Scientist: The target is a DUF2188 domain-containing protein from Bhargavaea, or possibly one domain of it: MGKNIHVIPVDDRWGVKAEGESEPSQVVDTQEEAFEIGRELAKQERSELLIHGEDGQIRERNTYGKDPFPPRG

The starting design is an antibody Fv: VH: EVQLVESGGGLVQPGRSLRLSCAASGFKFKYYLMHWVRQVPGKGLEWVSGIIGDTGKTGYVKSVKGRFTISRDNAKNSLYLQMNSLRAEDTALYYCVKNNGDISSGGGFSSWGQGTLVTVSS VL: DIQMTQSPSTLSASVGDRVTITCRASQSIEDALAWYQQKPGKAPKFLIYKTSILNRGTPSRFSGSGDGTEFSLTISSLQPDDFATYYCLESEDAPFTFGQGTKVEIK

Computed backbone of the complex, before any changes:
């Protein structure tokens, strides 16, 4: 299980930051864009995505574990 | 605010069909695993079916497999349950349920609708 | 399929009591255990997931623990709002399985 991913406010924009890092790996214009990037990273890490509000508080925490439905169609 | 509103329940005879719908709002629907969970009034909870947001993969409890079909329309933010060959034991309150992520073993059923009642009786 | 055995079925307690509810999984589910509270006529309310992580808005008097097969929900000082039925859920693999429920009643 990899590092958790945060979507954080960065001035008037939004950052995608791995937990434990001092700086975001990406800064984008909207929270939605940051969410989409962060979601893909959290899926790769099989970790959690923590989505902060403009006030910096965690508003949503999404878990990306194993696929619970085997690939059979 | 997450809202899930179920509809389509009712009284039907055994062997008939019903289609349940769930209108979702307040979250990016297509990125979330969605479930149907049922509860016989005064009894416990039973997971019925789930569908992954981006792959469309589905799962079912054994008792409904082959009779029920879960589907979603991400453009309409809607979840469906087609229930065929209904039996008396399918009588329950059916909840639409949002997972706290997509592909989410280890997650939780984070938001629930109020349920739609299905009664299967002669 | 994973079987979840929840106990007790009914628990009588007074305001201020410490109460503990347990769930046992038939095989290891690692930390994939959630807890729900349900009051009559209402949908279940999400309390805890991944064994011990409190959902946003869950009062701090609620806590969860477990070792992969044995799990517990503890309410440190029961409040009037806590009289309800509690369910555990394994979310490791479909079909996802709820425990049978524990009704917490006024003594």
């Amino acid at each position: 299980m990899g590092k958790n991913i945060h979507v954080i406010p960065v001035d008037d924009r939004w950052g995608v930051k791995a937990e434990g890092e001092s700086e975001p790996s990406q800064v984008v214009d909207t929270q939605e864009e940051a969410f989409e990037i962060g979601r893909e990273l959290a899926k790769q890490e099989r970790s959690e995505l923590l989505i902060h509000g403009e006030d910096g508080q965690i508003r949503e925490r999404n878990t990306y574990g194993k696929d619970p439905f085997p690939p059979r169609g | 605010e997450v809202q899930l509103v179920e509809s389509g329940g009712g009284l039907v005879q055994p062997g008939r069909s019903l289609r349940l719908s769930c209108a979702a709002s307040g979250f990016k629907f297509k990125y979330y695993l969605m479930h149907w969970v049922r509860q016989v009034p005064g009894k416990g909870l039973e997971w019925v079916s789930g569908i992954i947001g981006d792959t469309g993969k589905t799962g079912y409890v054994k008792s409904v497999k082959g009779r029920f079909t879960i589907s979603r329309d991400n453009a309409k933010n809607s979840l469906y349950l087609q229930m065929n060959s209904l039996r008396a034991e399918d009588t329950a309150l059916y909840y639409c349920v949002k997972n706290n992520g997509d592909i989410s073993s280890g997650g939780g059923f984070s938001s629930w609708g109020q349920g739609t009642l299905v009664t299967v009786s002669s | 399929d994973i079987q979840m055995t929840q106990s007790p079925s009914t628990l009588s307690a007074s305001v201020g009591d410490r109460v503990t509810i347990t769930c046992r999984a038939s095989q290891s589910i690692e930390d994939a255990l959630a807890w729900y509270q349900q009051k009559p006529g209402k949908a279940p309310k999400f309390l805890i997931y991944k064994t011990s992580i409190l959902n946003r808005g869950t009062p701090s008097r609620f806590s969860g623990s477990g070792d992969g097969t044995e799990f517990s929900l503890t309410i440190s000082s029961l409040q009037p709002d806590d009289f309800a039925t509690y369910y555990c859920l394994e979310s490791e693999d479909a079909p996802f399985t709820f425990g049978q429920g524990t009704k917490v009643e006024i003594k």

How does it sit?

Colleague: Every structure and outcome here is a computed prediction, not a measurement. Numbering is sequential along each chain; H: and L: mark the binder's heavy and light chains, and unprefixed residues are the target's. The heavy chain meets the helix bearing Phe35 and Arg39, and CDR-H3 follows the backbone from Thr63 to Lys66. Both chains surround Phe69, while the light chain also reaches the strands at Glu48 and Arg59.

Scientist: H:Tyr31 lies against Phe35, Glu36 and Arg39, hydrogen-bonding to Glu36. Would H:Y31K bind more weakly than the start, or more strongly?

Colleague: More weakly, the prediction says. No reliable pose emerges, but lysine may miss the ring's packing and repel Arg39.

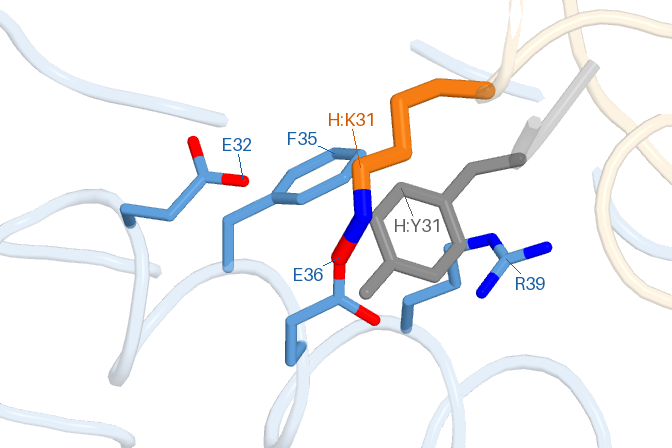
H:Y31K beside Phe35, Glu36 and Arg39, with the old side chain gray, the new one orange and target residues blue. Dashes in these pictures mark polar contacts in a single prediction; the discussion ignores those that don't recur across predictions.

Scientist: H:Ile103 touches Lys66 and Asp67 and shares a backbone hydrogen bond with Gly65. How does H:I103M compare in affinity?

Colleague: It is predicted to match the start closely, so the start stays. Methionine rests against Tyr64, Gly65 and Asp67, perhaps offsetting the loss of that backbone bond.

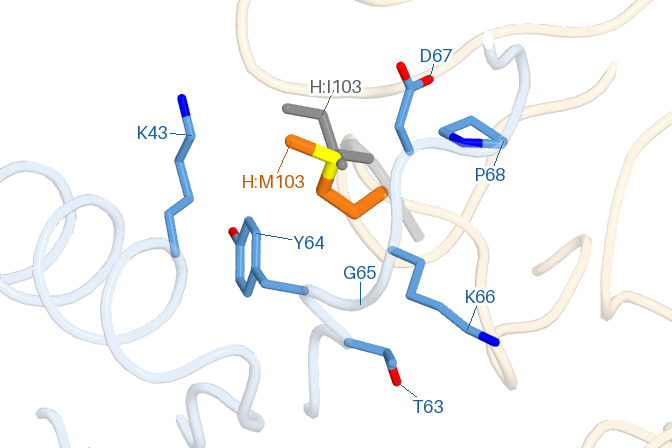
H:I103M with Tyr64, Gly65, Lys66 and Asp67.

Scientist: H:Tyr32 hydrogen-bonds to Glu60 and Asn62, and L:Arg56 to the Ile58 backbone. Might H:Y32I and L:R56E, with H:I103W beside Lys66 and Asp67, bind more poorly?

Colleague: Yes, poorer binding is expected. Losing the tyrosine's bonds could matter, but the pose is uncertain and no substitution can be singled out.

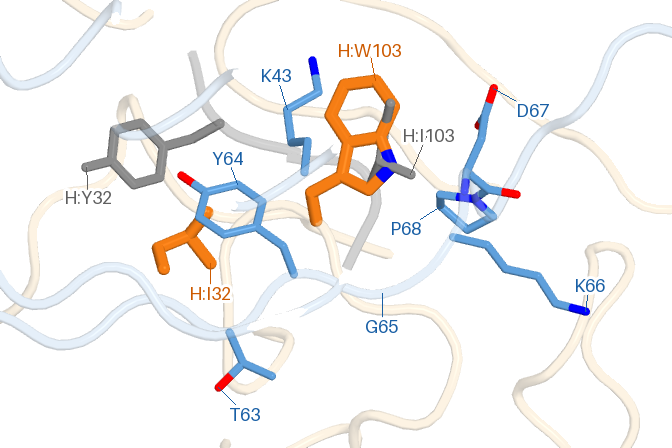
H:I103W and H:Y32I, with Lys43 and the stretch from Thr63 to Pro68.

Scientist: H:Asp102 forms a salt bridge with Arg39, and L:Tyr49 hydrogen-bonds to Glu48 and Arg61. Would H:D102P and L:Y49D, plus H:Y31H against the helix, weaken binding or strengthen it?

Colleague: Weaker binding is predicted, with no dependable pose. Proline cannot keep the salt bridge, and aspartate might repel Glu48.

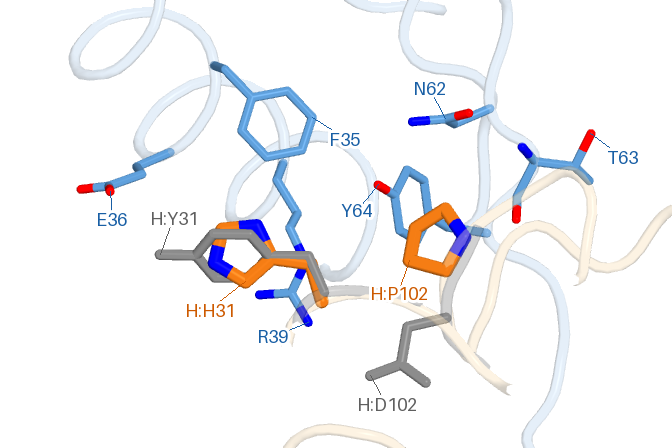
H:Y31H and H:D102P near Phe35, Glu36 and Arg39, with the variant laid onto the earlier design's pose.

Scientist: H:Gly50 grazes Phe69, H:Gly106 grazes Thr63, and H:Ser104 hydrogen-bonds to the Thr63 backbone. How does the variant with H:G50V, H:S104D and H:G106A compare?

Colleague: Its predicted affinity falls far short of the start's. Larger side chains may crowd these spots, though there is no trustworthy pose to show it.

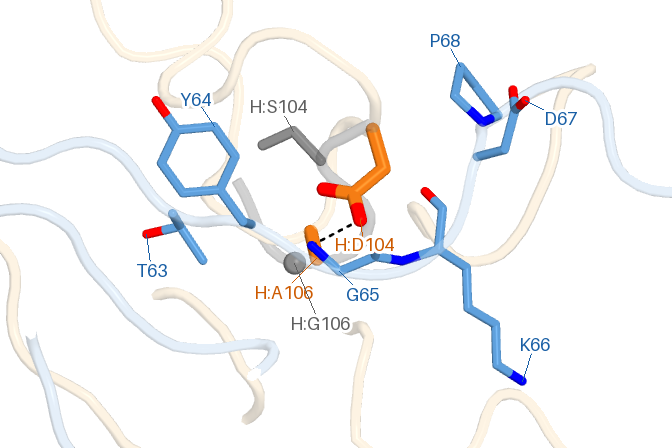
H:S104D and H:G106A along Thr63 to Pro68.

Scientist: H:Lys28 rests on Glu32 and Phe35. Might H:K28F bind more poorly?

Colleague: No, it is expected to bind better and becomes the running best. Phenylalanine keeps both contacts and adds Gln31, suggesting that a ring covers this helix face better than a flexible, charged chain.

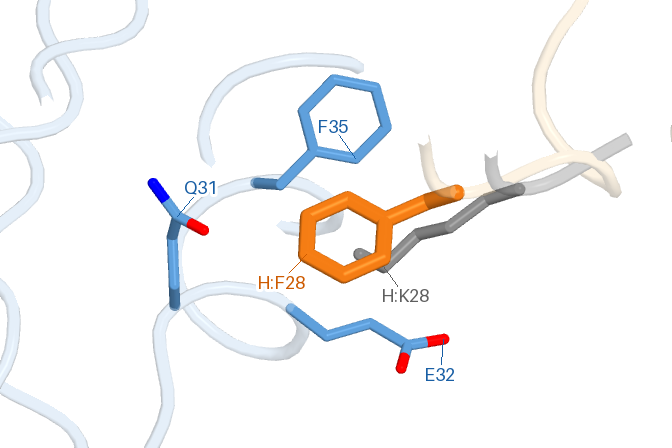
H:K28F with Gln31, Glu32 and Phe35.

Scientist: H:Lys57 pairs with Asp67 and contacts Phe69, while L:Arg56 bonds to the Ile58 backbone. Would H:K57R with L:R56V be weaker than the running best, or stronger?

Colleague: Stronger, by prediction, and both carry forward. H:Arg57 keeps the salt bridge and a hydrogen bond to the Phe69 backbone. L:Val56 lies against Ile58, Arg59 and Glu60, and L:Lys50 gains a salt bridge to Glu48. Replacing positive charge near Arg59 with nonpolar packing plausibly helps, but neither substitution is isolated.

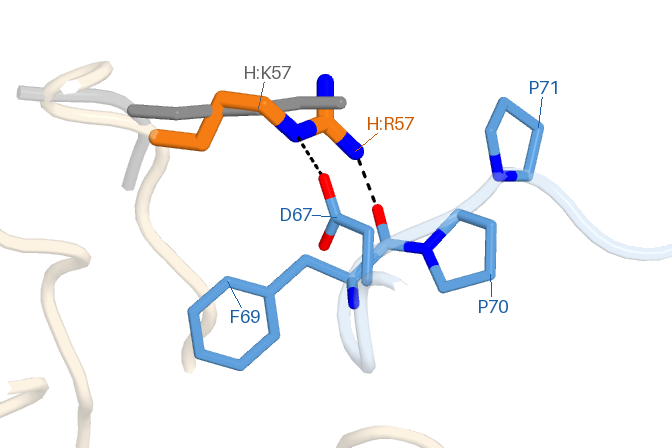
H:K57R with Asp67, Phe69 and Pro70.

Scientist: H:Ile103 still touches Lys66 and Asp67 and bonds to Gly65. How does H:I103Y compare with the running best?

Colleague: It outperforms it in predicted affinity and is kept. Tyrosine retains the Gly65 bond and Asp67 contact while reaching Lys43. Spanning loop and helix may explain the gain.

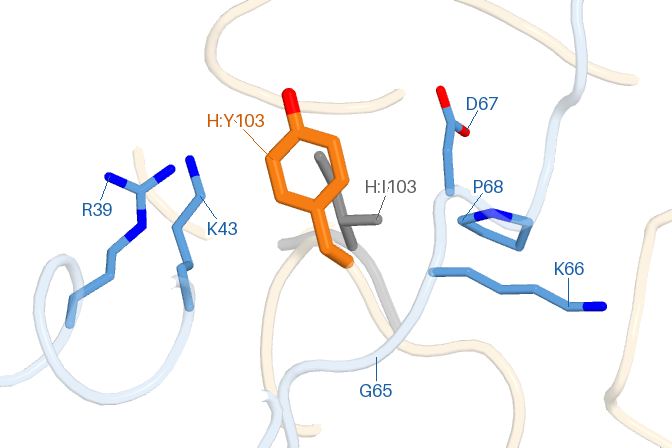
H:I103Y with Lys43, Gly65 and Asp67.

Scientist: H:Asn100 pairs backbones with Thr63, and H:Gly101 brushes Asn62, Thr63 and Tyr64. Might H:N100Y with H:G101N bind more poorly?

Colleague: Yes, far poorer binding is expected. H:Tyr100 finds no stable contact, H:Asn101 only skims Arg61 and Asn62, and H:Tyr32 loses Phe35 and Asn62. The added bulk probably disrupts the loop's fit along the strand.

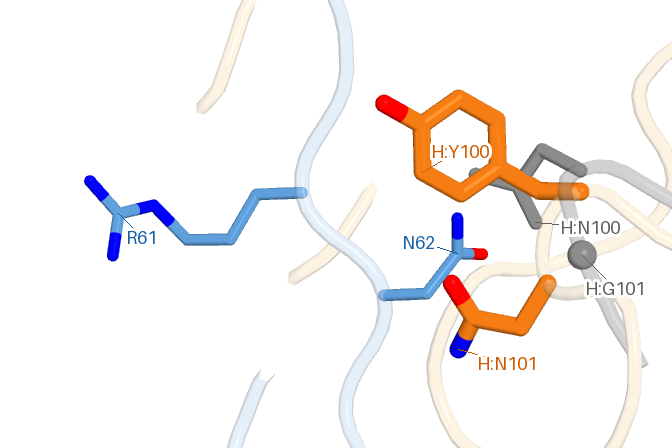
H:N100Y and H:G101N near Arg61 and Asn62, with the old binder laid onto the new pose.

Scientist: H:Phe28 covers Gln31, Glu32 and Phe35. Would the reversal H:F28K bind more weakly or more strongly?

Colleague: More weakly, as modelled. Lysine forms a salt bridge with Glu32 but leaves Gln31 and Phe35. The charge pair seems worth less here than the ring's broader packing.

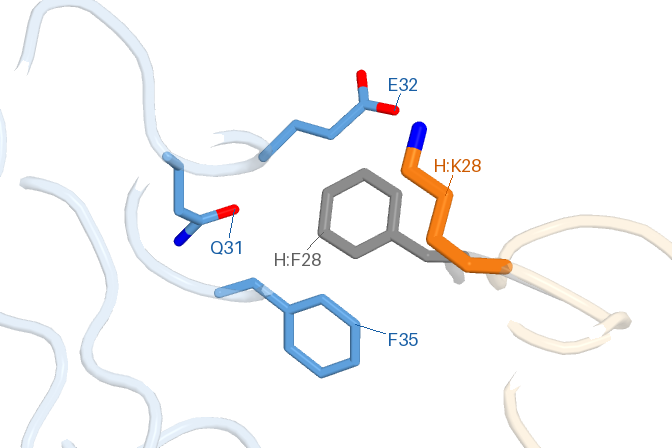
H:F28K with Gln31, Glu32 and Phe35.

Scientist: H:Asp54 forms salt bridges with Arg39 and Lys43. How does H:D54Q fare alongside H:N100Y, at the position paired with Thr63?

Colleague: Its predicted affinity falls far short of the running best's. H:Gln54 has no lasting contact, and H:Tyr100 lies against Glu60 and Arg61. The backbone bonds to Thr63, Gly65 and Lys66 disappear. Lost charge pairing and a displaced CDR-H3 could both contribute.

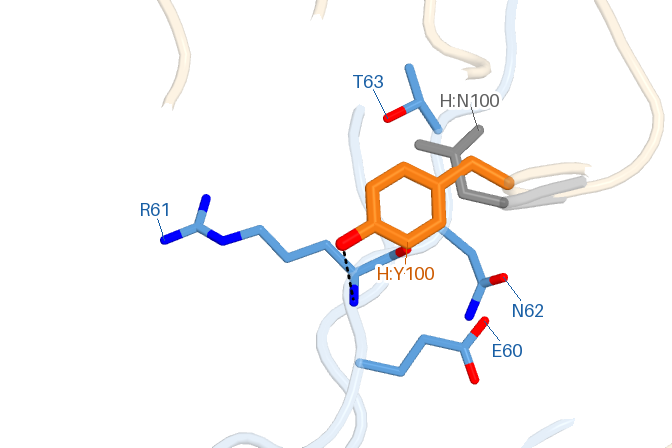
H:N100Y with Glu60, Arg61, Asn62 and Thr63.

Scientist: H:Gly50 just reaches Phe69, and L:Asp93 touches Pro70. Might H:G50Y with L:D93S bind more poorly?

Colleague: Yes, poorer binding is expected. H:Tyr50 meets Phe69, but H:Trp47 loses it, and L:Ser93 lets go of Pro70. The salt bridges from H:Asp54 to Lys43 and H:Arg57 to Asp67 also go. Tyrosine may overfill the Phe69 pocket, though serine could share the blame.

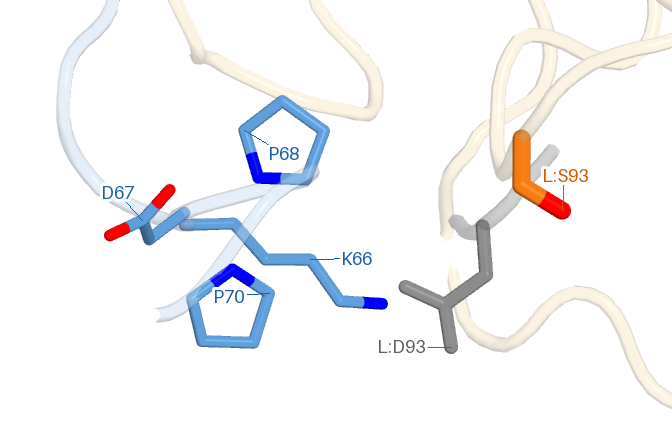
L:D93S with Asp67, Pro68 and Pro70.

Scientist: H:Asn100 bonds to Thr63, L:Val56 covers Ile58 through Glu60, and L:Asp93 meets Pro70. Would H:N100Q, L:V56M and L:D93R together be weaker or stronger?

Colleague: Stronger binding is predicted, and all three carry forward. Glutamine keeps the Thr63 bond, touches Asn62 and hydrogen-bonds to the Arg61 backbone. Methionine and arginine keep their predecessors' contacts, although H:Asp54 loses its bridge to Lys43. Glutamine's extra reach may help, but the credit cannot be divided.

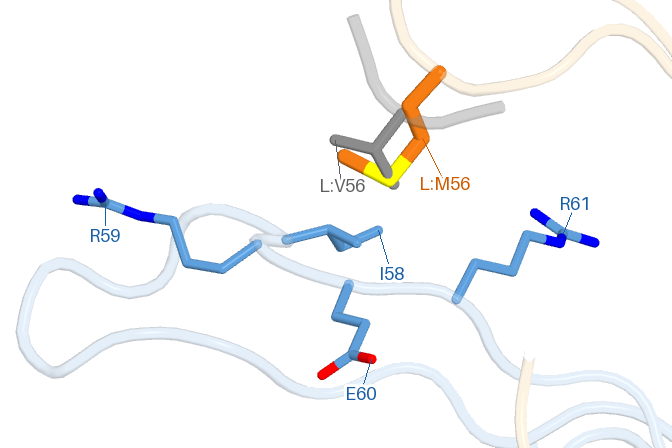
L:V56M with Ile58, Arg59 and Glu60.

Scientist: H:Phe28 sits on Gln31, Glu32 and Phe35, and L:Phe96 on Phe69. How does H:F28D with L:F96Y compare?

Colleague: It falls far short of the running best in predicted affinity. Aspartate gives up the helix packing and sits near the likewise negative Glu36, while L:Tyr96 hardly reaches Pro68 and Phe69. Both aromatic patches probably suffer.

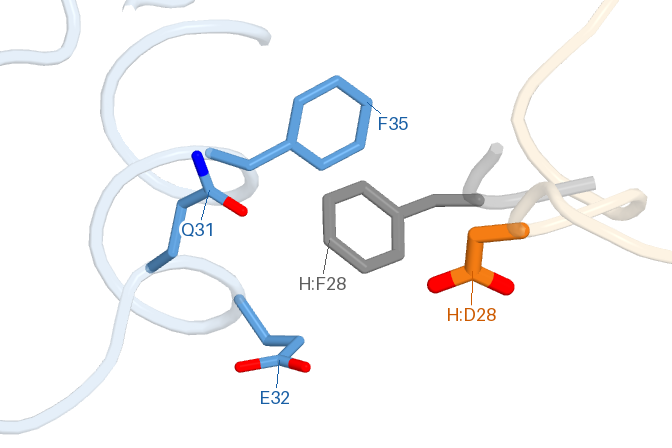
H:F28D with Gln31, Glu32 and Phe35.

Scientist: H:Tyr31 still lies across Phe35, Glu36 and Arg39. Might H:Y31K bind more poorly in this background?

Colleague: Yes, far poorer binding is expected. Lysine touches Phe35 and forms a salt bridge with Glu36, but puts positive charge beside Arg39. That repulsion and the missing ring apparently outweigh the bridge.

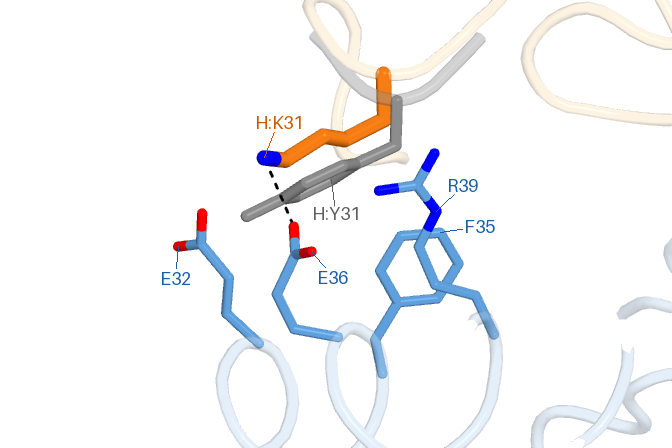
H:Y31K with Glu32, Phe35, Glu36 and Arg39.

Scientist: Which design is best overall?

Colleague: The one carrying H:K28F, H:K57R, H:N100Q, H:I103Y, L:R56M and L:D93R. It has a confidently modelled interface and is predicted to bind far better than the start. Its sequence is: VH: EVQLVESGGGLVQPGRSLRLSCAASGFFFKYYLMHWVRQVPGKGLEWVSGIIGDTGRTGYVKSVKGRFTISRDNAKNSLYLQMNSLRAEDTALYYCVKNQGDYSSGGGFSSWGQGTLVTVSS VL: DIQMTQSPSTLSASVGDRVTITCRASQSIEDALAWYQQKPGKAPKFLIYKTSILNMGTPSRFSGSGDGTEFSLTISSLQPDDFATYYCLESERAPFTFGQGTKVEIK

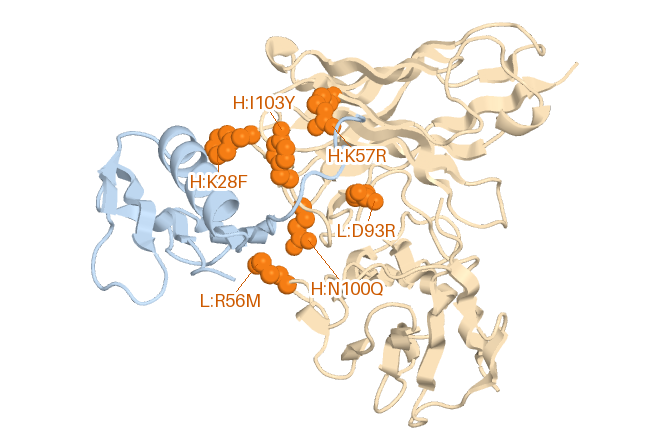
The whole final complex, with the target pale blue, the binder pale orange and side chains that differ from the start as orange spheres.

Scientist: What does this target want from a binder?

Colleague: On the helix, the predictions favor aromatic rings: H:Phe28 and H:Tyr31 against Phe35, and H:Tyr103 reaching Lys43. Single substitutions support each. The acidic H:Asp54 and H:Asp102 complement Arg39.

The other preferences rest on contacts and combined substitutions. Along the strand and the following loop, the predictions favor hydrogen bonds from H:Tyr32, a slender polar residue such as H:Gln100, and intact backbone pairing with Thr63, Gly65 and Lys66. They also favor nonpolar packing from L:Met56, a positive H:Arg57 beside Asp67, and a hydrophobic pocket for Phe69 lined by H:Leu33, H:Trp47, H:Ile52, L:Ala94 and L:Phe96.

They disfavor trading H:Phe28 or H:Tyr31 for lysine, even when a salt bridge results. Variants that put tyrosine at H:100, remove an acid facing Arg39, or enlarge H:Gly50, H:Gly101 or H:Gly106 are also predicted to lose affinity, though each carries other substitutions too.